Reading a nanobody's grip on a RelE/ParE family toxin

The surface in question belongs to a type II toxin-antitoxin system RelE/ParE family toxin from Robertmurraya. The binder, a nanobody, covers a patch where helices lie beside a strand, mixing greasy and aromatic side chains with a scatter of charged ones. Every structure and every effect below is computed, resting on how a structure prediction model rates the interface; nothing is measured.

Target sequence: MEKILKQTEKKNKHLYSELIKKRQEIVNDPLIGTKLKGDLKEFRSLDFKFKGHELRICYAYYQEDNHVVFLYAGTRENFYDEVKRYVNR
Starting nanobody, the first template: QVQLQESGGGLVQAGGSLRLSCAASGGISGFGAVAWFRQAPGKAREFAAGILSFRSITDYEDSVKGRFTISRDNAKNTMYLQMNSLKPEDTAVYYCAADEFAFLGGLVDPDNYFYWGKGTQVTVSS

Computed backbone of the complex, before any changes:
């Protein structure tokens, strides 16, 4: 599942281009994503559908620097396991 | 279009040092993940070093740990690999790789990187 972005690009460059467009939307308006709960409360996600895929971009927004750090782009199914593992390091 | 361009390769004697650079040009400044991979003749491409922008988390292949240091200069949109105490087995083509999203737990997998440079040859003589 963590390869879905790369694999999608090999088969469908339109999906990767859509992810990049959504990334730019977040940079232009970092508050567009929904704040996550629990252990992930410092992060936001932007959920959207594209060509039958349910996709999520997870990011952190640091208002003091107006800086966005992108942590994840992929399906919703593996999201919490992947992000929680890394956040607790 | 994002383009990655490596420089700094060459011939060096064992025990010597090289510093590789990877300059990013094109449309996207700032990457979520950047890494160096290497491919020796007749071998598969393997991970050498990587860095995530999230908390500047780094990872290194065991055989280079302690000798190689990956770093970024965000102002110049450039990544570096400092290679010290070079050995003949470090001889390889070194590839810069980058992706606009961080890959939690996945720095070592080349399939996680969308952008790739053309490679730069490093040859370490005994």
């Amino acid at each position: 599942m963590e390869k879905i972005l790369k694999q999608t690009e090999k088969k469908n460059k339109h999906l990767y281009s859509e992810l990049i467009k959504k990334r730019q939307e977040i940079v232009n308006d970092p508050l567009i994503g929904t704040k996550l709960k629990g252990d992930l409360k410092e992060f936001r996600s932007l959920d959207f559908k594209f060509k039958g895929h349910e996709l999520r971009i997870c990011y952190a927004y640091y208002q003091e620097d107006n800086h966005v750090v992108f942590l994840y782009a992929g399906t919703r199914e593996n999201f919490y396991d992947e992000v929680k593992r890394y956040v607790n390091r | 279009q994002v383009q990655l361009q490596e420089s700094g390769g060459g011939l060096v004697q064992a025990g010597g040092s090289l510093r590789l650079s990877c300059a990013a040009s094109g449309g996207i400044s700032g990457f979520g993940a950047v890494a160096w991979f290497r491919q020796a003749p007749g071998k598969a491409r393997e991970f050498a070093a990587g860095i995530l922008s999230f908390r500047s988390i780094t990872d290194y292949e065991d055989s280079v740990k302690g000798r190689f240091t990956i770093s970024r200069d965000n102002a110049k949109n450039t990544m570096y690999l400092q290679m010290n105490s070079l050995k003949p087995e470090d001889t390889a083509v070194y590839y810069c790789a980058a992706d606009e999203f961080a890959f939690l737990g996945g720095l070592v997998d080349p399939d996680n990187y969308f952008y790739w440079g053309k490679g730069t040859q490093v040859t370490v003589s005994s």

Residues are counted straight along each chain, not by an antibody numbering scheme. In the starting model, the binder's third loop (CDR3) does most of the work. Its F101 sits among the target's L19, I20, R23, I57, F70 and A73, while L104 rests on E82 and Y86. From CDR2, binder L52 meets target Y86, and F54 meets F43 and L71. Each round changes one or two binder residues and is compared with the template, the best design so far.

1. Position 115 lies late in CDR3, where the template's tyrosine makes only slight contact with target Y16. Is the Y115->D variant going to bind the target worse? Yes, it is predicted to be worse, and the template stays. The model finds no dependable placement for D115. A plausible reason is that a short, charged side chain cannot replace an aromatic ring beside Y16.

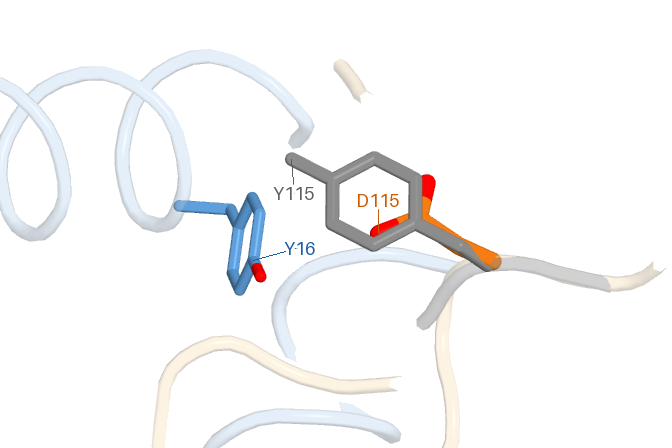
Close-up of Y115->D laid onto the earlier design's pose, with the old side chain gray, the new one orange and target residue Y16 blue. Only one of the repeated predictions is pictured each time, with dashes for its possible hydrogen bonds; the discussion ignores those that don't recur across predictions.

2. Should I57->Y + D111->T, one mutation in CDR2 and one in CDR3, be considered a gain-of-binding variant? No, the pair is predicted to lose binding, and the template is kept. I57 had no lasting contact with the target, and D111 only grazed K10. Losing a negative charge near that lysine may cost something, but the contacts explain little, and the two mutations cannot be separated.

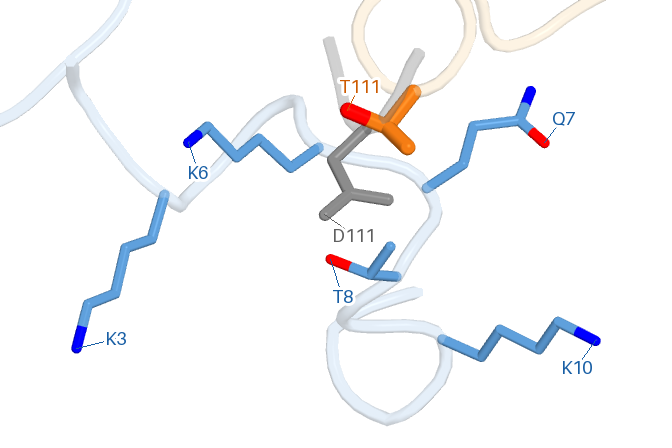
Close-up of D111->T, with target residues K3, K6, Q7, T8 and K10 drawn.

3. Does E100->L, in CDR3, improve binding to the target? Yes, the prediction is better, and L100 enters the template. E100 already lay against target I20 and R23. L100 keeps both, adds packing on Y16, and its backbone hydrogen-bonds to Y16; nearby, binder L104 now reaches A73. The likely reason is that a nonpolar side chain suits I20 and the ring of Y16 better than a charged one.

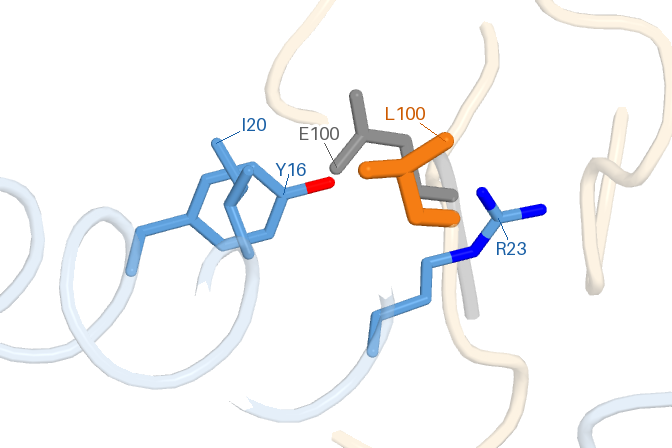
Close-up of E100->L, with target residues Y16, I20 and R23 drawn.

4. Does the G105->N + Y115->I variant, with both mutations in CDR3, bind the target more tightly than the template does? No, less tightly by prediction, so neither is carried forward. In the current template Y115 packs on target Y16; I115 does not hold that contact, and N105 loses G105's light touch on E82. New backbone hydrogen bonds, from L100 to R23 and between A102 and F70, do not make up for it. Losing the aromatic ring at 115 may contribute, though the pair hides each share.

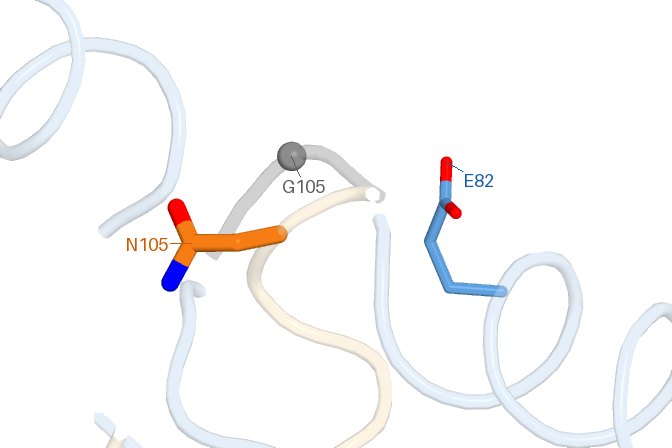
Close-up of G105->N, with target residue E82 drawn.

5. Would F101->L, in the middle of CDR3, strengthen how the binder grips the target? No, it is predicted to weaken the grip, and F101 remains. The phenylalanine packs on target L19, R23, I57, F70 and A73; the leucine keeps only L19 and F70, and neighboring L104 lets go of A73. Leucine is just as greasy, so the probable shortfall is size and the lost ring.

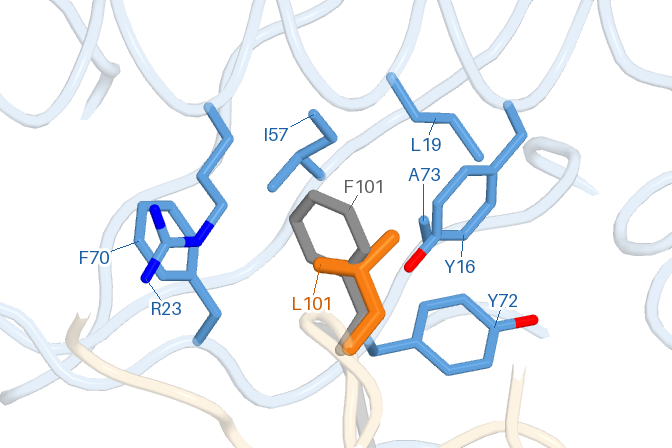
Close-up of F101->L, with target residues Y16, L19, R23, I57, F70, Y72 and A73 drawn.

6. Report the expected binding outcome of F54->I + L100->Q, in CDR2 and CDR3, relative to the template. It is likely severely impaired, and the template is unchanged. F54 packs on target F43, L71 and V87, while L100 covers Y16, I20 and R23. Neither replacement has a placement the model can vouch for. One mutation removes a ring and the other puts a polar group on a largely greasy spot; either could hurt, and this round cannot apportion the damage.

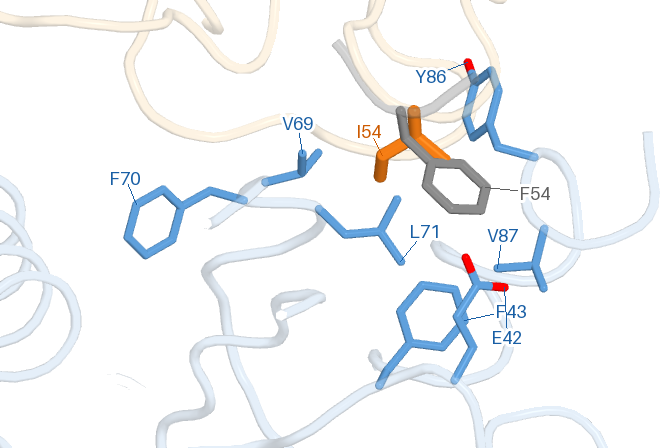
Close-up of F54->I laid onto the earlier design's pose, with target residues E42, F43, V69, F70, L71, Y86 and V87 drawn.

7. Is the I57->E + L100->E variant going to bind the target worse? Yes, worse by prediction, and both mutations are dropped. I57 now packs on target Y86 and R89, and L100 on Y16, I20 and R23; neither glutamate is placed with confidence. An acid near R89 might look attractive, but any such benefit does not rescue the pair. L100->E also undoes the change of round 3, so some loss is unsurprising, while the part played by I57->E stays open.

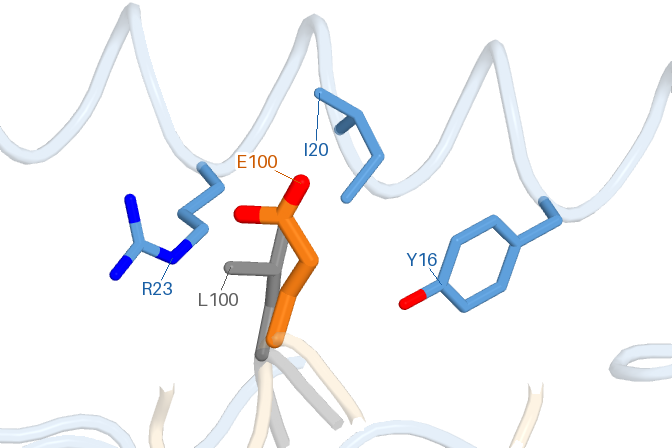
Close-up of L100->E, with target residues Y16, I20 and R23 drawn.

8. Should L100->G + F114->Y, both in CDR3, be considered a gain-of-binding variant? No, it is predicted to lose binding, and the template holds. L100 brings its packing on target Y16, I20 and R23, and F114 also packs on Y16; the model is unsure where either new residue sits. Glycine has no side chain to cover that surface, which probably matters. What F114->Y does by itself cannot be read from this pair.

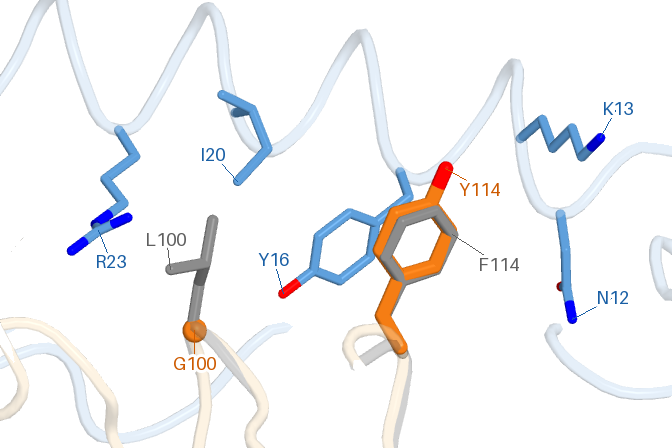
Close-up of L100->G and F114->Y, with target residues N12, K13, Y16, I20 and R23 drawn.

9. Does L52->V + F103->P, in CDR2 and CDR3, improve binding to the target? Yes, the prediction is better, and both mutations join the template. V52 still packs on target Y86. F103 gives up packing on L71, Y72 and Y86, and P103 offers a backbone hydrogen bond to Y86 instead. Around them, L100 gains a backbone hydrogen bond to R23, A102 reaches Y86 and L104 reaches Y72, while L100 loses I20, F101 loses R23 and L104 loses A73. The contacts are traded rather than simply added, so they do not settle the cause, or which mutation helps.

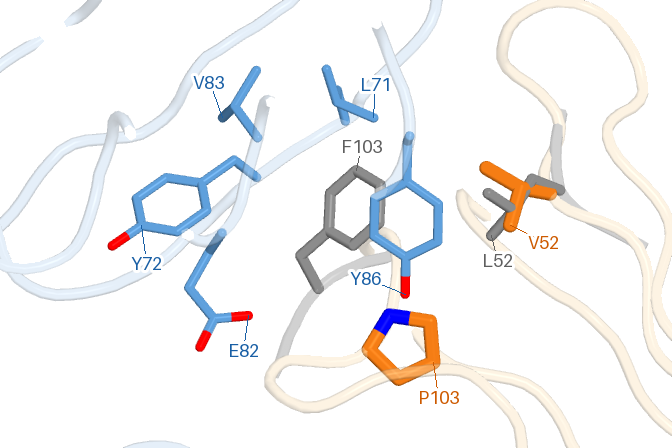
Close-up of F103->P and L52->V, with target residues L71, Y72, E82, V83 and Y86 drawn.

10. Does the I28->F + F54->L variant, in CDR1 and CDR2, bind the target more tightly than the template does? No, far less tightly by prediction, so the template stands. F54 now packs on target E42, F43, L71, Y86 and V87; L54 keeps just F43 and L71. Position 28 has only slight contact either way, and G105 loses its backbone hydrogen bond to E82. Leucine's smaller, ringless side chain probably covers too little here, though the pairing leaves some doubt.

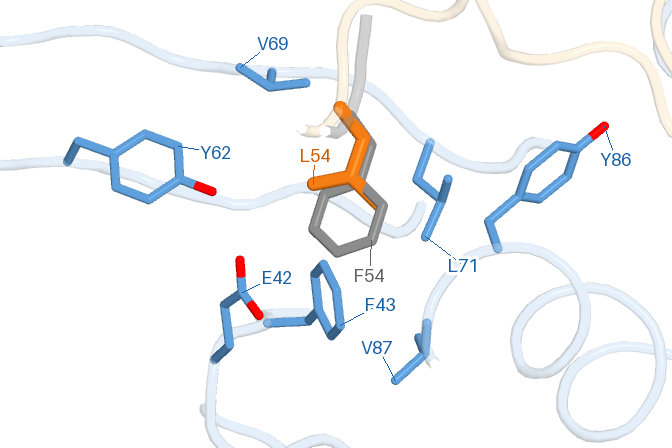
Close-up of F54->L, with target residues E42, F43, Y62, V69, L71, Y86 and V87 drawn.

11. Would F54->L + T58->I, both in CDR2, strengthen how the binder grips the target? No, the grip is predicted to be far weaker, and neither mutation is kept. L54 again holds only F43 and L71 of the target. T58's backbone hydrogen bond to R89 disappears, the whole pose shifts, I57 comes away from Y86 and R89, and L100 loses its backbone bond to R23. The smaller side chain at 54 may again be part of the trouble, but T58->I could be as well.

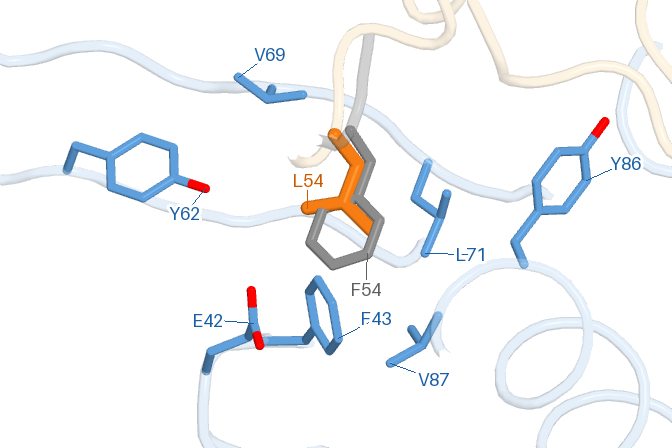
Close-up of F54->L, from the pair with T58->I, with target residues E42, F43, Y62, V69, L71, Y86 and V87 drawn.

12. Report the expected binding outcome of S29->G + T58->D, in CDR1 and CDR2, relative to the template. It is likely far worse, and the template is retained. S29 and T58 each give a backbone hydrogen bond, to target R23 and R89; G29 and D58 merely graze those arginines. G105's backbone bond to E82 goes too. Glycine's flexibility may make the first bond harder to hold, but the separate costs are unknown.

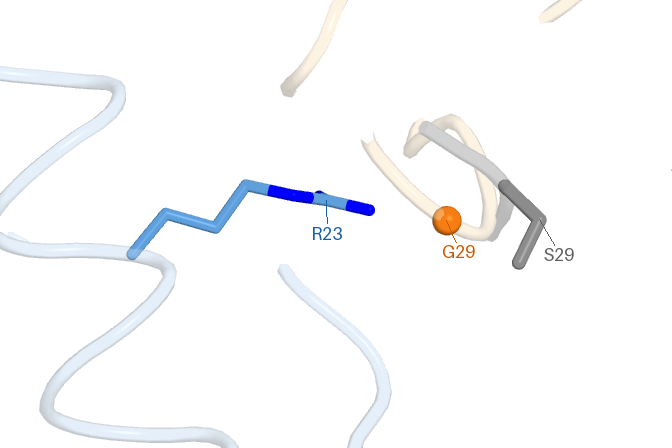
Close-up of S29->G, with target residue R23 drawn.

13. Is the S29->L variant, a single mutation in CDR1, going to bind the target worse? No, about equally by prediction; with no gain, S29 stays in the template. L29 preserves the backbone hydrogen bond to target R23, and N112 picks up a hydrogen bond to K6. Since the backbone makes the contact at 29, the side chain there probably matters little in this swap.

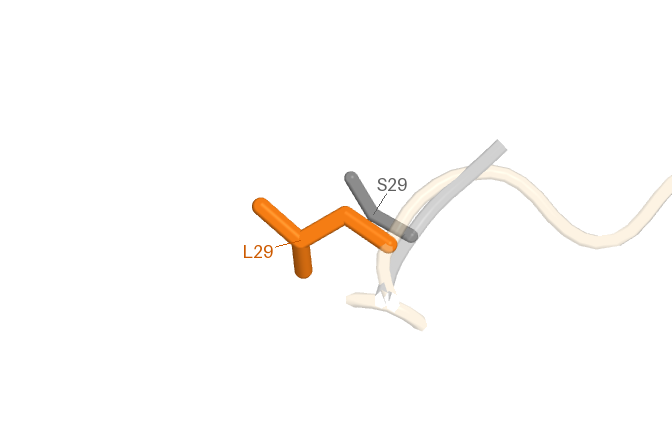
Close-up of S29->L, where no target residue is close enough to be drawn.

14. Should S56->G + F114->Y, in CDR2 and CDR3, be considered a gain-of-binding variant? Yes, it is predicted to gain binding, and both mutations enter the template. Position 56 has no lasting target contact before or after. Y114 packs on target Y16 just as F114 did, which fits one aromatic ring replacing another. That explains why the contact survives, not why the prediction improves; the listed contacts leave the gain unexplained and unassigned.

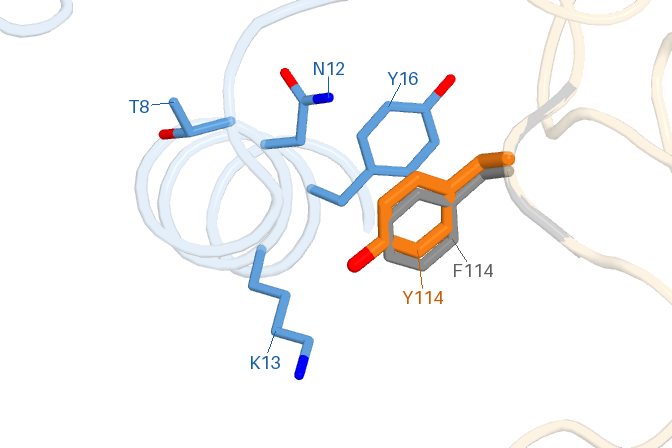
Close-up of F114->Y, with target residues T8, N12, K13 and Y16 drawn.

15. Does I28->L + V108->P, in CDR1 and CDR3, improve binding to the target? No, it is predicted to make binding much worse, and the template is untouched. I28 packs on target I20, and L28 does not. V108 has no lasting contact, nor does P108, yet CDR3 suffers: L100 loses its backbone bond to R23, F101 its packing on L71, and G105 its backbone bond to E82. Proline restricts the backbone, so it may disturb the loop, but I28->L remains a possible contributor.

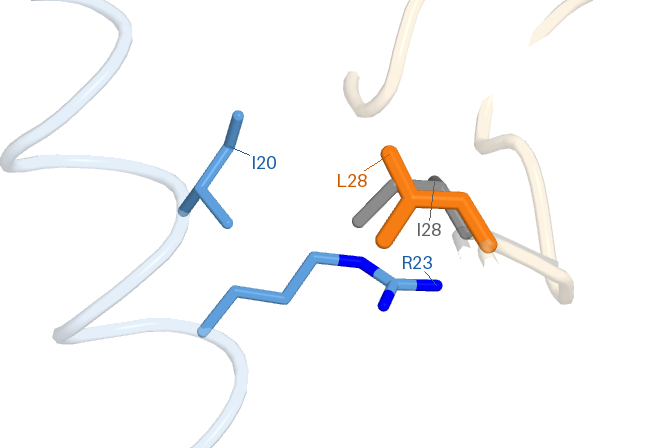
Close-up of I28->L, with target residues I20 and R23 drawn.

16. Does the F101->Y + A102->S variant, in CDR3, bind the target more tightly than the template does? No, far less tightly by prediction, and the template remains. Y101 keeps most of F101's packing but loses L71, and its side chain hydrogen-bonds to the backbone of L19. S102 keeps its neighbors and adds hydrogen bonds to Y86 and to L71's backbone. Meanwhile I57 leaves Y86 and R89, and T58 loses its backbone bond to R89. Burying extra polar groups in a greasy site may cost more than the new bonds repay.

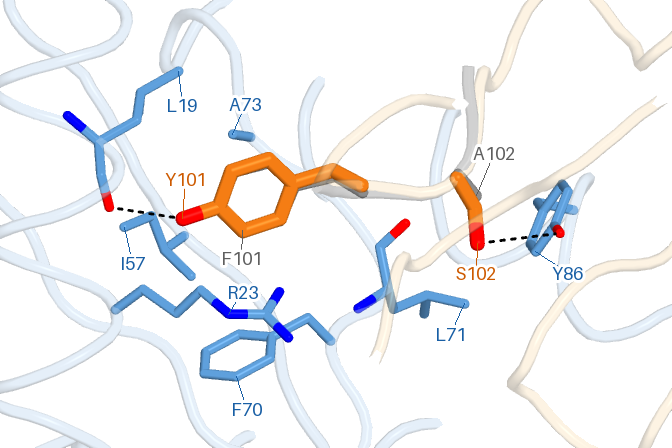
Close-up of F101->Y and A102->S, with target residues L19, R23, I57, F70, L71, A73 and Y86 drawn.

The overall best is therefore the template set in round 14, carrying L52->V, S56->G, E100->L, F103->P and F114->Y. It is predicted to bind far better than the start, with moderate confidence in its modelled interface.

Final nanobody: QVQLQESGGGLVQAGGSLRLSCAASGGISGFGAVAWFRQAPGKAREFAAGIVSFRGITDYEDSVKGRFTISRDNAKNTMYLQMNSLKPEDTAVYYCAADLFAPLGGLVDPDNYYYWGKGTQVTVSS

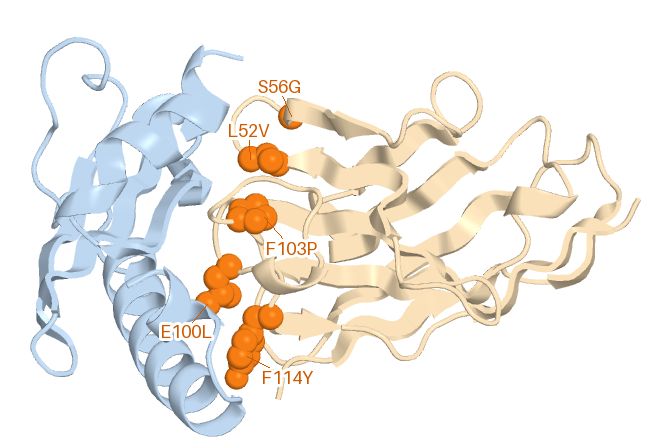
The whole final complex, with the target pale blue, the binder pale orange, and the side chains that differ from the start shown as orange spheres.

What does this target want from a binder? The predictions favor a large aromatic side chain at 101, set among target L19, I57, F70, L71, Y72 and A73: leucine alone falls short, and tyrosine fails when paired with A102->S. They favor a greasy residue at 100 against Y16 and R23, with leucine ahead of glutamate; glutamine and glycine appear only in losing pairs. Phenylalanine at 54 suits F43, L71 and V87, since every pair that shrinks it does far worse, though it is never tested alone. Aromatic residues at 114 and 115 suit Y16, and small nonpolar V52 sits well on Y86.

Backbone hydrogen bonds also deserve protection: from 29 to R23, from 58 to R89, and from 105 to E82. Side chain choice at 29 seems tolerant of leucine, but glycine there is suspect. The predictions advise against charge at 100, lost bulk at 101 and probably at 54, and added polarity at 101 and 102 together. Proline needs judging by position: it belongs to a winning pair at 103 and a losing one at 108.